# Mutations in an antibody Fv modelled against a DUF5615 family PIN-like protein

The antibody covered a surface of the target, a DUF5615 family PIN-like protein from Alphaproteobacteria, that comprised its N-terminus, an exposed strand, and neighboring helices and loops. The structures and binding effects described here may be plausible, but all were computed and none was measured.

Target sequence: MRFAIEACVPAQLAVALRAFGADVTLASGRPGMPDDEVLSGSVSRDRVLITSDKDFGELVFRDGKAAVGVVLIRFDIVFDVLADETAKRILALEGEGRGVFAVLERTSVRIRHMPG

Starting Fv: VH: EVQLQESGPSLVKPSQTLSLTCSVTGDSVTNESWSWIRKFPGNKLEYMGYIYDDGVTNYHPSLKSRISITRDTSKNQYYLQLNSVTTEDTATYYCASDDDYVWGAGTTVTVSS VL: DIVLTQSPATLSVTPGDSVSLSCRASQSIYSDLHWYQQKSHESPRLLIKYASTLMSGIPSRFSGSGSGTDFTLSINSVETEDFGMYFCQQARKRPYTFGGGTKLEIK

Numbering ran sequentially along each chain and followed no antibody scheme. Binder residues are labelled VH or VL, and all others belong to the target. Each step was made on, and compared with, the best design so far, called the parent.

## Step 1: Methionine in place of VH Asp53, serine in place of VH Asp99

VH Asp53, in CDR-H2, lay against Thr25 and Leu26 and hydrogen-bonded to the Leu26 backbone. VH Asp99, in CDR-H3, formed salt bridges with Arg2 and Arg47 and touched Arg45. Together the mutations gave a large predicted loss, and the model could not place the variant reliably. Removing these polar contacts may have been responsible, but neither mutation could be singled out.

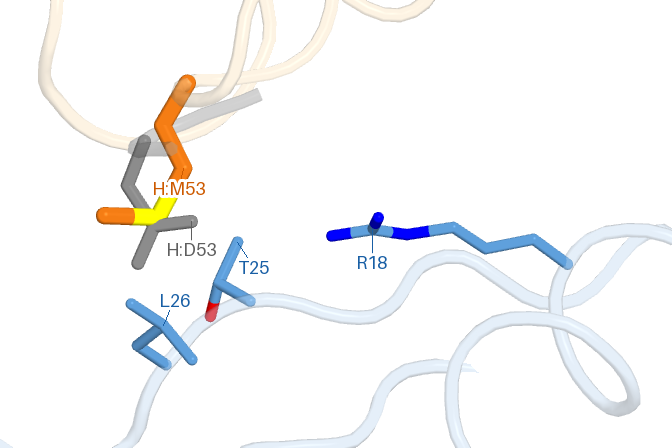
Methionine in place of VH Asp53 near Arg18, Thr25 and Leu26, with the old side chain gray, the new one orange and target residues blue. Throughout, dashed lines are the polar contacts of just the one model drawn; the text follows the consensus of the predictions, so the two can differ.

## Step 2: Isoleucine in place of VL Tyr96

VL Tyr96, in CDR-L3, only grazed Met1, Arg2 and Asp23. Isoleucine was expected to reduce affinity sharply, and no dependable binding geometry emerged. Such light contacts did not explain the result, although the ring may have supported the surrounding loops.

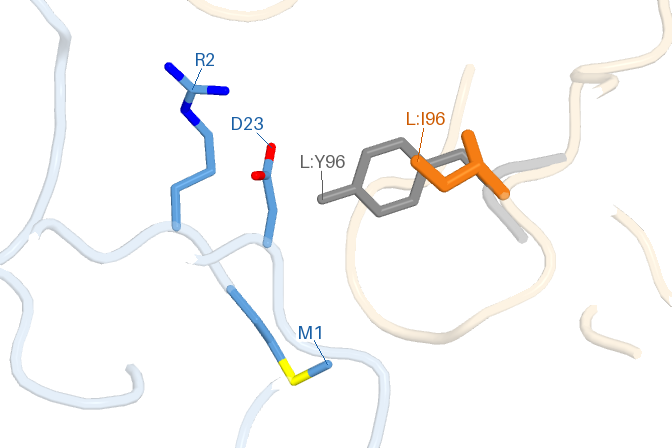
Isoleucine in place of VL Tyr96, with Met1, Arg2 and Asp23.

## Step 3: Asparagine in place of VH Asp54

VH Asp54, in CDR-H2, formed a salt bridge with Arg18 on a target helix. The variant scored far below the parent, and its position on the target was uncertain. Asparagine is a neutral near-copy of aspartate, so the negative charge was probably what mattered.

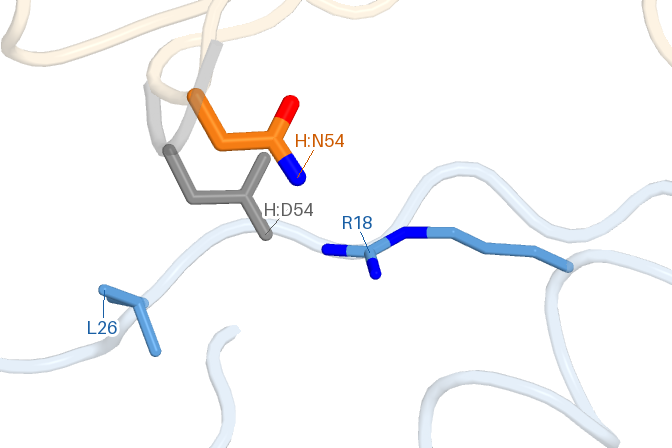
Asparagine in place of VH Asp54, with Arg18 and Leu26.

## Step 4: Methionine in place of VL Asp32, phenylalanine in place of VL Ala91

VL Asp32, in CDR-L1, sat near the like-charged Glu96, while VL Ala91, in CDR-L3, made a main-chain hydrogen bond with Met1. The pair was computed to be strongly unfavorable and yielded no trustworthy complex. A bulky ring might have crowded the target's N-terminus, but the mutations were not tested separately.

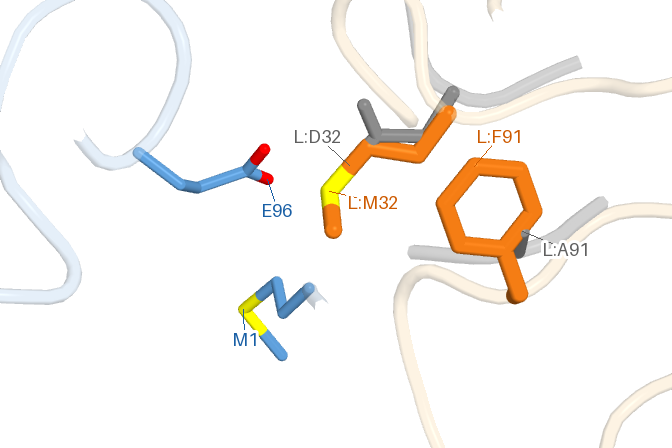
Methionine in place of VL Asp32 and phenylalanine in place of VL Ala91, overlaid on the parent near Met1 and Glu96.

## Step 5: Serine in place of VL Arg94

VL Arg94, in CDR-L3, rested against Gly21 and Asp23, with a main-chain hydrogen bond to the former and a salt bridge to the latter. With serine, the Fv was much less likely to bind, by the model. Of these contacts only the main-chain bond survived, although VH Asp54 gained contact with Leu26. Serine was probably too short to cover this patch.

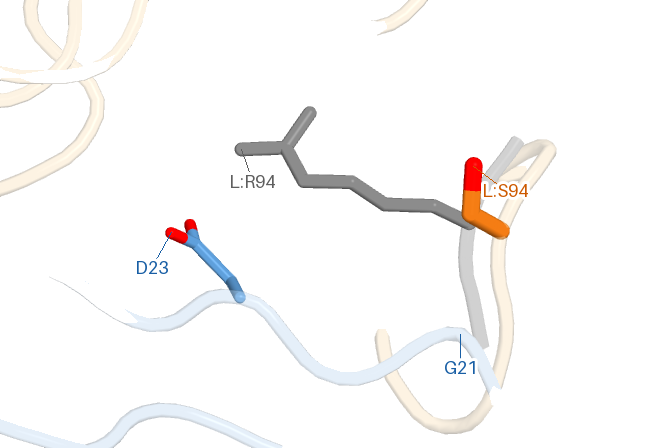
Serine in place of VL Arg94, with Gly21 and Asp23.

## Step 6: Glutamine in place of VH Asp98

VH Asp98, in CDR-H3, hydrogen-bonded to Arg2 through its backbone and lay close to the like-charged Asp23. The mutation produced a predicted loss. Glutamine kept the bond and removed the repulsion, so the contacts offered no explanation; its greater length may have fitted poorly.

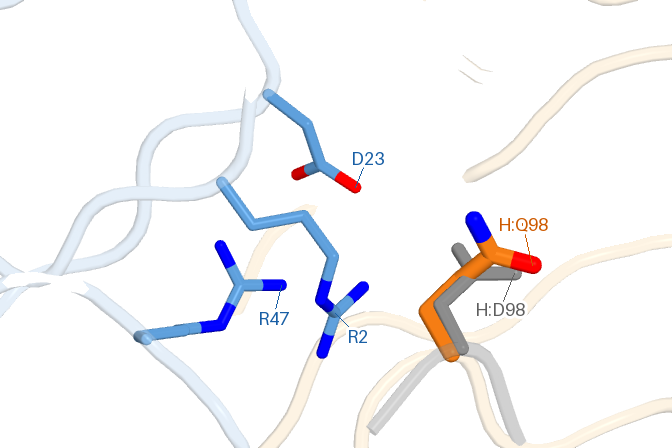
Glutamine in place of VH Asp98, with Arg2, Asp23 and Arg47.

## Step 7: Isoleucine in place of VH Ser33, glycine in place of VL Asp32

VH Ser33, in CDR-H1, brushed Asp23, Thr25 and Arg47, and VL Asp32 lay near Glu96. This variant scored far below the parent and could not be positioned with confidence. A branched hydrocarbon may have suited that polar patch badly, or glycine may have loosened CDR-L1. The starting design was still the parent.

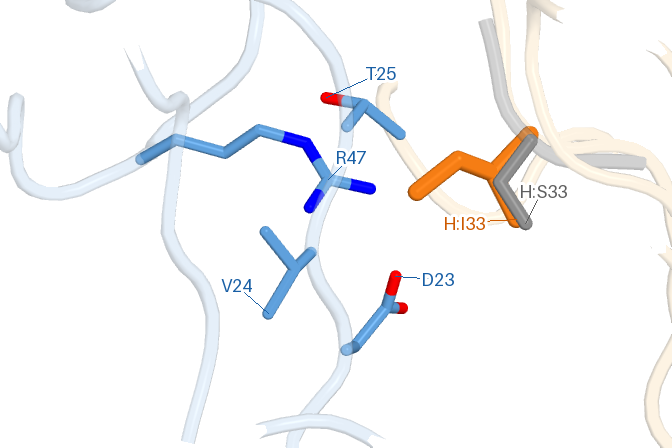
Isoleucine in place of VH Ser33, overlaid on the parent near Asp23, Val24, Thr25 and Arg47.

## Step 8: Asparagine in place of VH Asp53, lysine in place of VH Tyr101

VH Asp53 contacted Thr25 and Leu26, and VH Tyr101, in CDR-H3, leaned on and hydrogen-bonded to Asp46. The combination was expected to enhance affinity and became the parent.

VH Asn53 preserved the aspartate's contacts, while VH Lys101 made no lasting ones. Elsewhere, new salt bridges joined VH Glu32 to Arg45 and VH Asp98 to Arg2, and VH Asp54 touched Leu26. VH Asp99 lost Arg47, and the backbone bonds from VH Asn31 to Arg45 and VH Asp98 to Arg2 disappeared. The benefit may have come from this rearranged charge pairing, though this step could not assign it to either mutation.

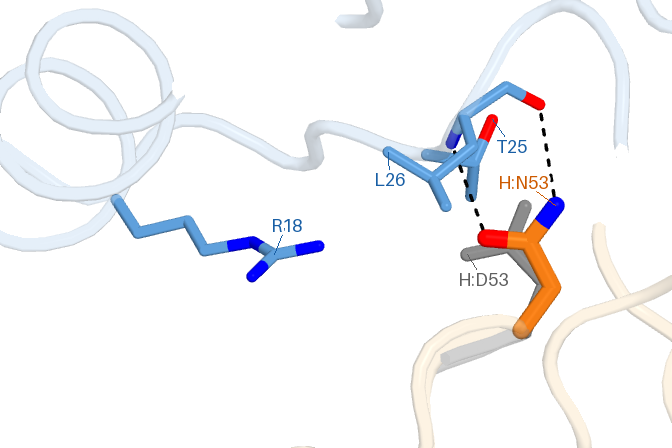
Asparagine in place of VH Asp53, with Arg18, Thr25 and Leu26.

## Step 9: Asparagine in place of VH Asp54, tryptophan in place of VL Tyr96

VH Asp54 paired with Arg18 and touched Leu26, while VL Tyr96 skimmed Arg2 and Asp23. A large predicted loss followed. The Fv shifted, bringing VH Asn54 onto Ala19 and Phe20 and VL Trp96 just within reach of Glu96. VH Glu32 lost Arg45, and VH Tyr52 left Arg18 and Asp23. This was consistent with VH Asp54 acting as an anchor, although tryptophan may have contributed.

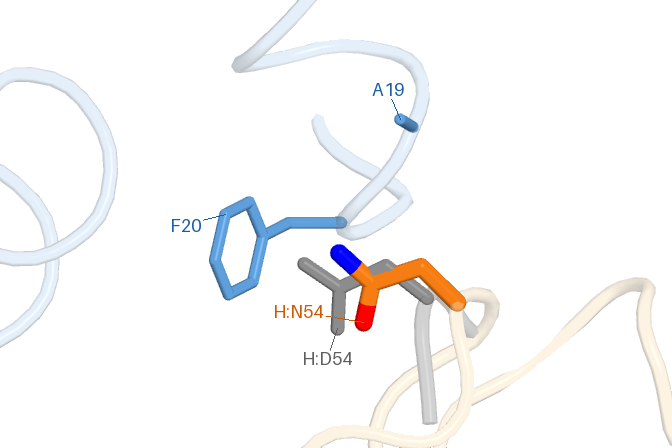
Asparagine in place of VH Asp54, with the two designs overlaid near Ala19 and Phe20.

## Step 10: Glycine in place of VH Asp98

VH Asp98 now formed salt bridges with Arg2 and Arg47 but remained close to Asp23. Glycine was computed to be favorable and was carried forward.

It made only faint contact with Arg2 and Asp23. However, VH Glu32 paired with Arg2, at the cost of approaching Asp23, and VH Asp27 paired with Arg45, while VH Tyr52 lost contact with Asp23 and Val24. Removing the side chain may have made room for CDR-H1 to engage the arginines, which glutamine would not have done.

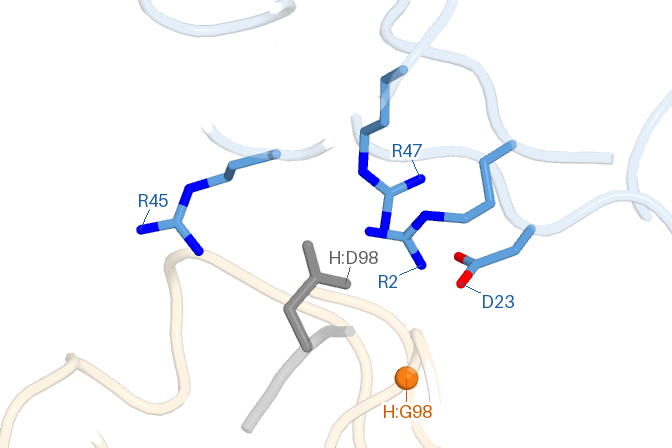
Glycine in place of VH Asp98, with Arg2, Asp23, Arg45 and Arg47.

## Step 11: Lysine in place of VH Tyr52

VH Tyr52, in CDR-H2, lay against Arg18. Lysine was expected to reduce affinity greatly, and the model settled on no reliable complex. Exchanging a flat ring for a positive charge beside an arginine probably replaced packing with repulsion.

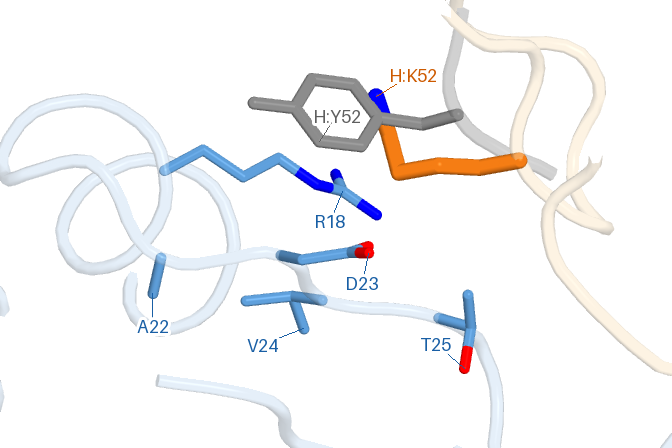
Lysine in place of VH Tyr52, with Arg18, Asp23, Val24 and Thr25.

## Step 12: Glutamine in place of VL Arg94

In this parent, VL Arg94 rested on Gly21 without its earlier salt bridge. Glutamine brought a predicted gain and was retained. It restored the main-chain bond to Gly21 and covered both Gly21 and Asp23. VH Glu32 also settled against Arg45, VH Tyr52 regained Asp23, and VL Arg92 hydrogen-bonded to the Leu91 backbone. Considered alongside serine, this suggested that the position needed reach more than charge.

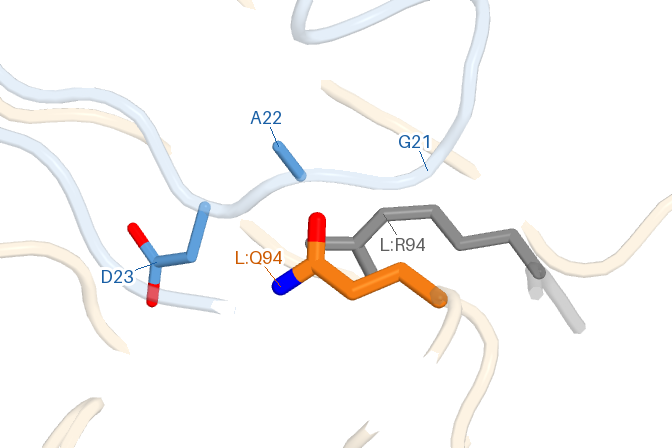
Glutamine in place of VL Arg94, with Gly21, Ala22 and Asp23.

## Step 13: Glutamine in place of VH Asn53

VH Asn53 touched Thr25 and hydrogen-bonded to the Leu26 backbone. By the model, the glutamine variant was far less likely to bind, and its placement was unresolved. The extra methylene probably pushed the amide beyond its backbone partner.

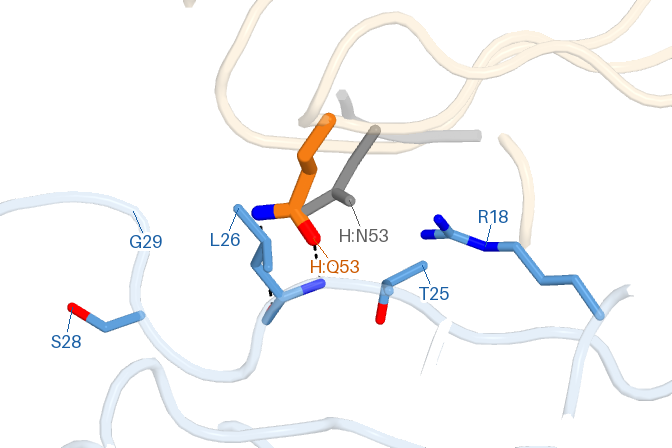
Glutamine in place of VH Asn53, with Arg18, Thr25 and Leu26.

## Step 14: Aspartate in place of VH Asn53

This reversion altered the same contact with Thr25 and Leu26. It scored about level with the parent, which was kept. Aspartate retained those contacts and added a salt bridge with Arg18 and a hydrogen bond to the Ala27 backbone. The cost of desolvating a charge may have offset these additions, and length appeared to matter more than charge.

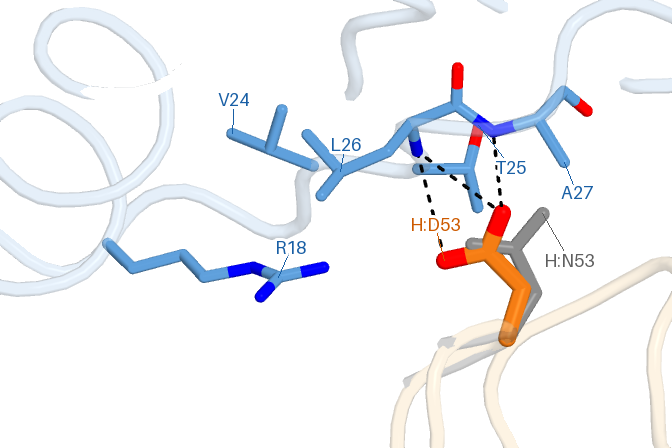
Aspartate in place of VH Asn53, with Arg18, Thr25, Leu26 and Ala27.

## Step 15: Serine in place of VH Asn31

VH Asn31, in CDR-H1, made only marginal contact with Arg45. Predicted affinity was essentially unchanged, and the parent stood. Serine was equally peripheral, suggesting that either small polar residue would serve.

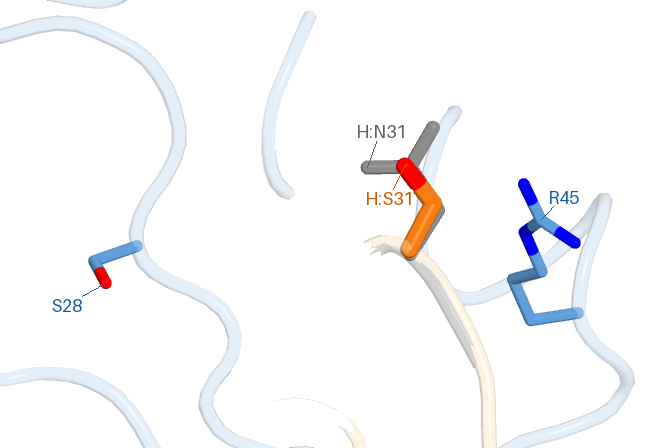
Serine in place of VH Asn31, with Ser28 and Arg45.

## Step 16: Tyrosine in place of VH Lys101

VH Lys101 had no persistent contact with the target. Restoring tyrosine was computed to be unfavorable, even though the hydrogen bond to Asp46 returned. Direct contacts did not account for this; lysine may have attracted Asp46 from a distance or influenced the shape of CDR-H3. With step 14, the result pointed to lysine as the likelier source of the gain in step 8.

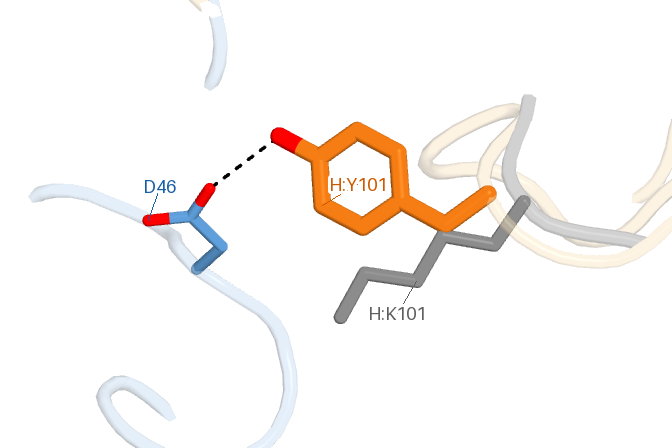
Tyrosine in place of VH Lys101, with Asp46.

## Step 17: Glutamine in place of VH Glu32

VH Glu32, in CDR-H1, formed salt bridges with Arg2 and Arg47 and lay against Arg45. The outcome was a large predicted loss. Glutamine merely grazed Arg45, VH Ser33 lost its hydrogen bonds to Asp23 and Arg47, and VL Arg92 released Leu91. New contacts from VH Asp99 to Arg2 and Arg45, and from VH Asn53 to Leu26, did not compensate. The carboxylate probably organized this polar network.

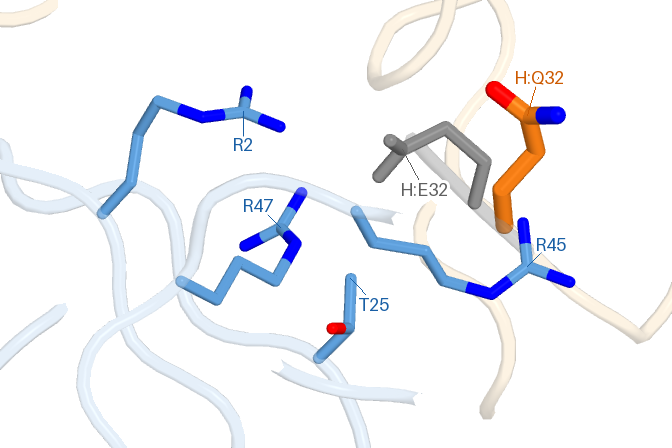
Glutamine in place of VH Glu32, with Arg2, Thr25, Arg45 and Arg47.

## The resulting design

The best design came from step 12 and carried VH Asn53, VH Gly98, VH Lys101 and VL Gln94. It scored far above the starting Fv, and its interface was modelled with confidence.

Final Fv: VH: EVQLQESGPSLVKPSQTLSLTCSVTGDSVTNESWSWIRKFPGNKLEYMGYIYNDGVTNYHPSLKSRISITRDTSKNQYYLQLNSVTTEDTATYYCASGDDKVWGAGTTVTVSS VL: DIVLTQSPATLSVTPGDSVSLSCRASQSIYSDLHWYQQKSHESPRLLIKYASTLMSGIPSRFSGSGSGTDFTLSINSVETEDFGMYFCQQARKQPYTFGGGTKLEIK

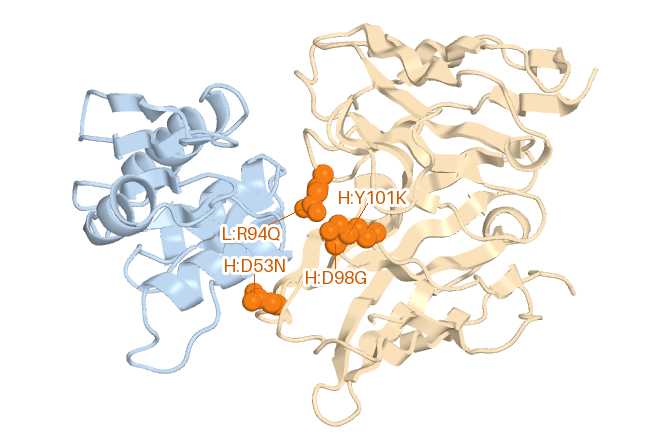
The whole final complex, with the target pale blue, the binder pale orange and side chains that differ from the start as orange spheres.

## What the predictions favored against this target

The predictions favored carboxylates facing the target's arginines: VH Glu32 at Arg2 and Arg47, and VH Asp54 at Arg18. They also favored an aromatic ring at VH 52, a short asparagine or aspartate at VH 53 beside the Leu26 backbone, glycine at VH 98, lysine over tyrosine at VH 101, and glutamine at VL 94 to cover Gly21 and Asp23.

Other modelled contacts were never tested alone. VH Asp27 paired with Arg45, VH Ser33 bonded to Asp23 and Arg47, and VL Ala91 bonded to Met1. VL Lys49 and VL Arg92 paired with Asp46 and Glu96, respectively, and VL Tyr50 lay against Arg98.

The predictions argued against neutralizing VH Glu32 or VH Asp54, putting lysine beside Arg18, lengthening the side chain at VH 53 or VH 98, shortening VL 94 to serine, or replacing VL Tyr96 despite its light contacts.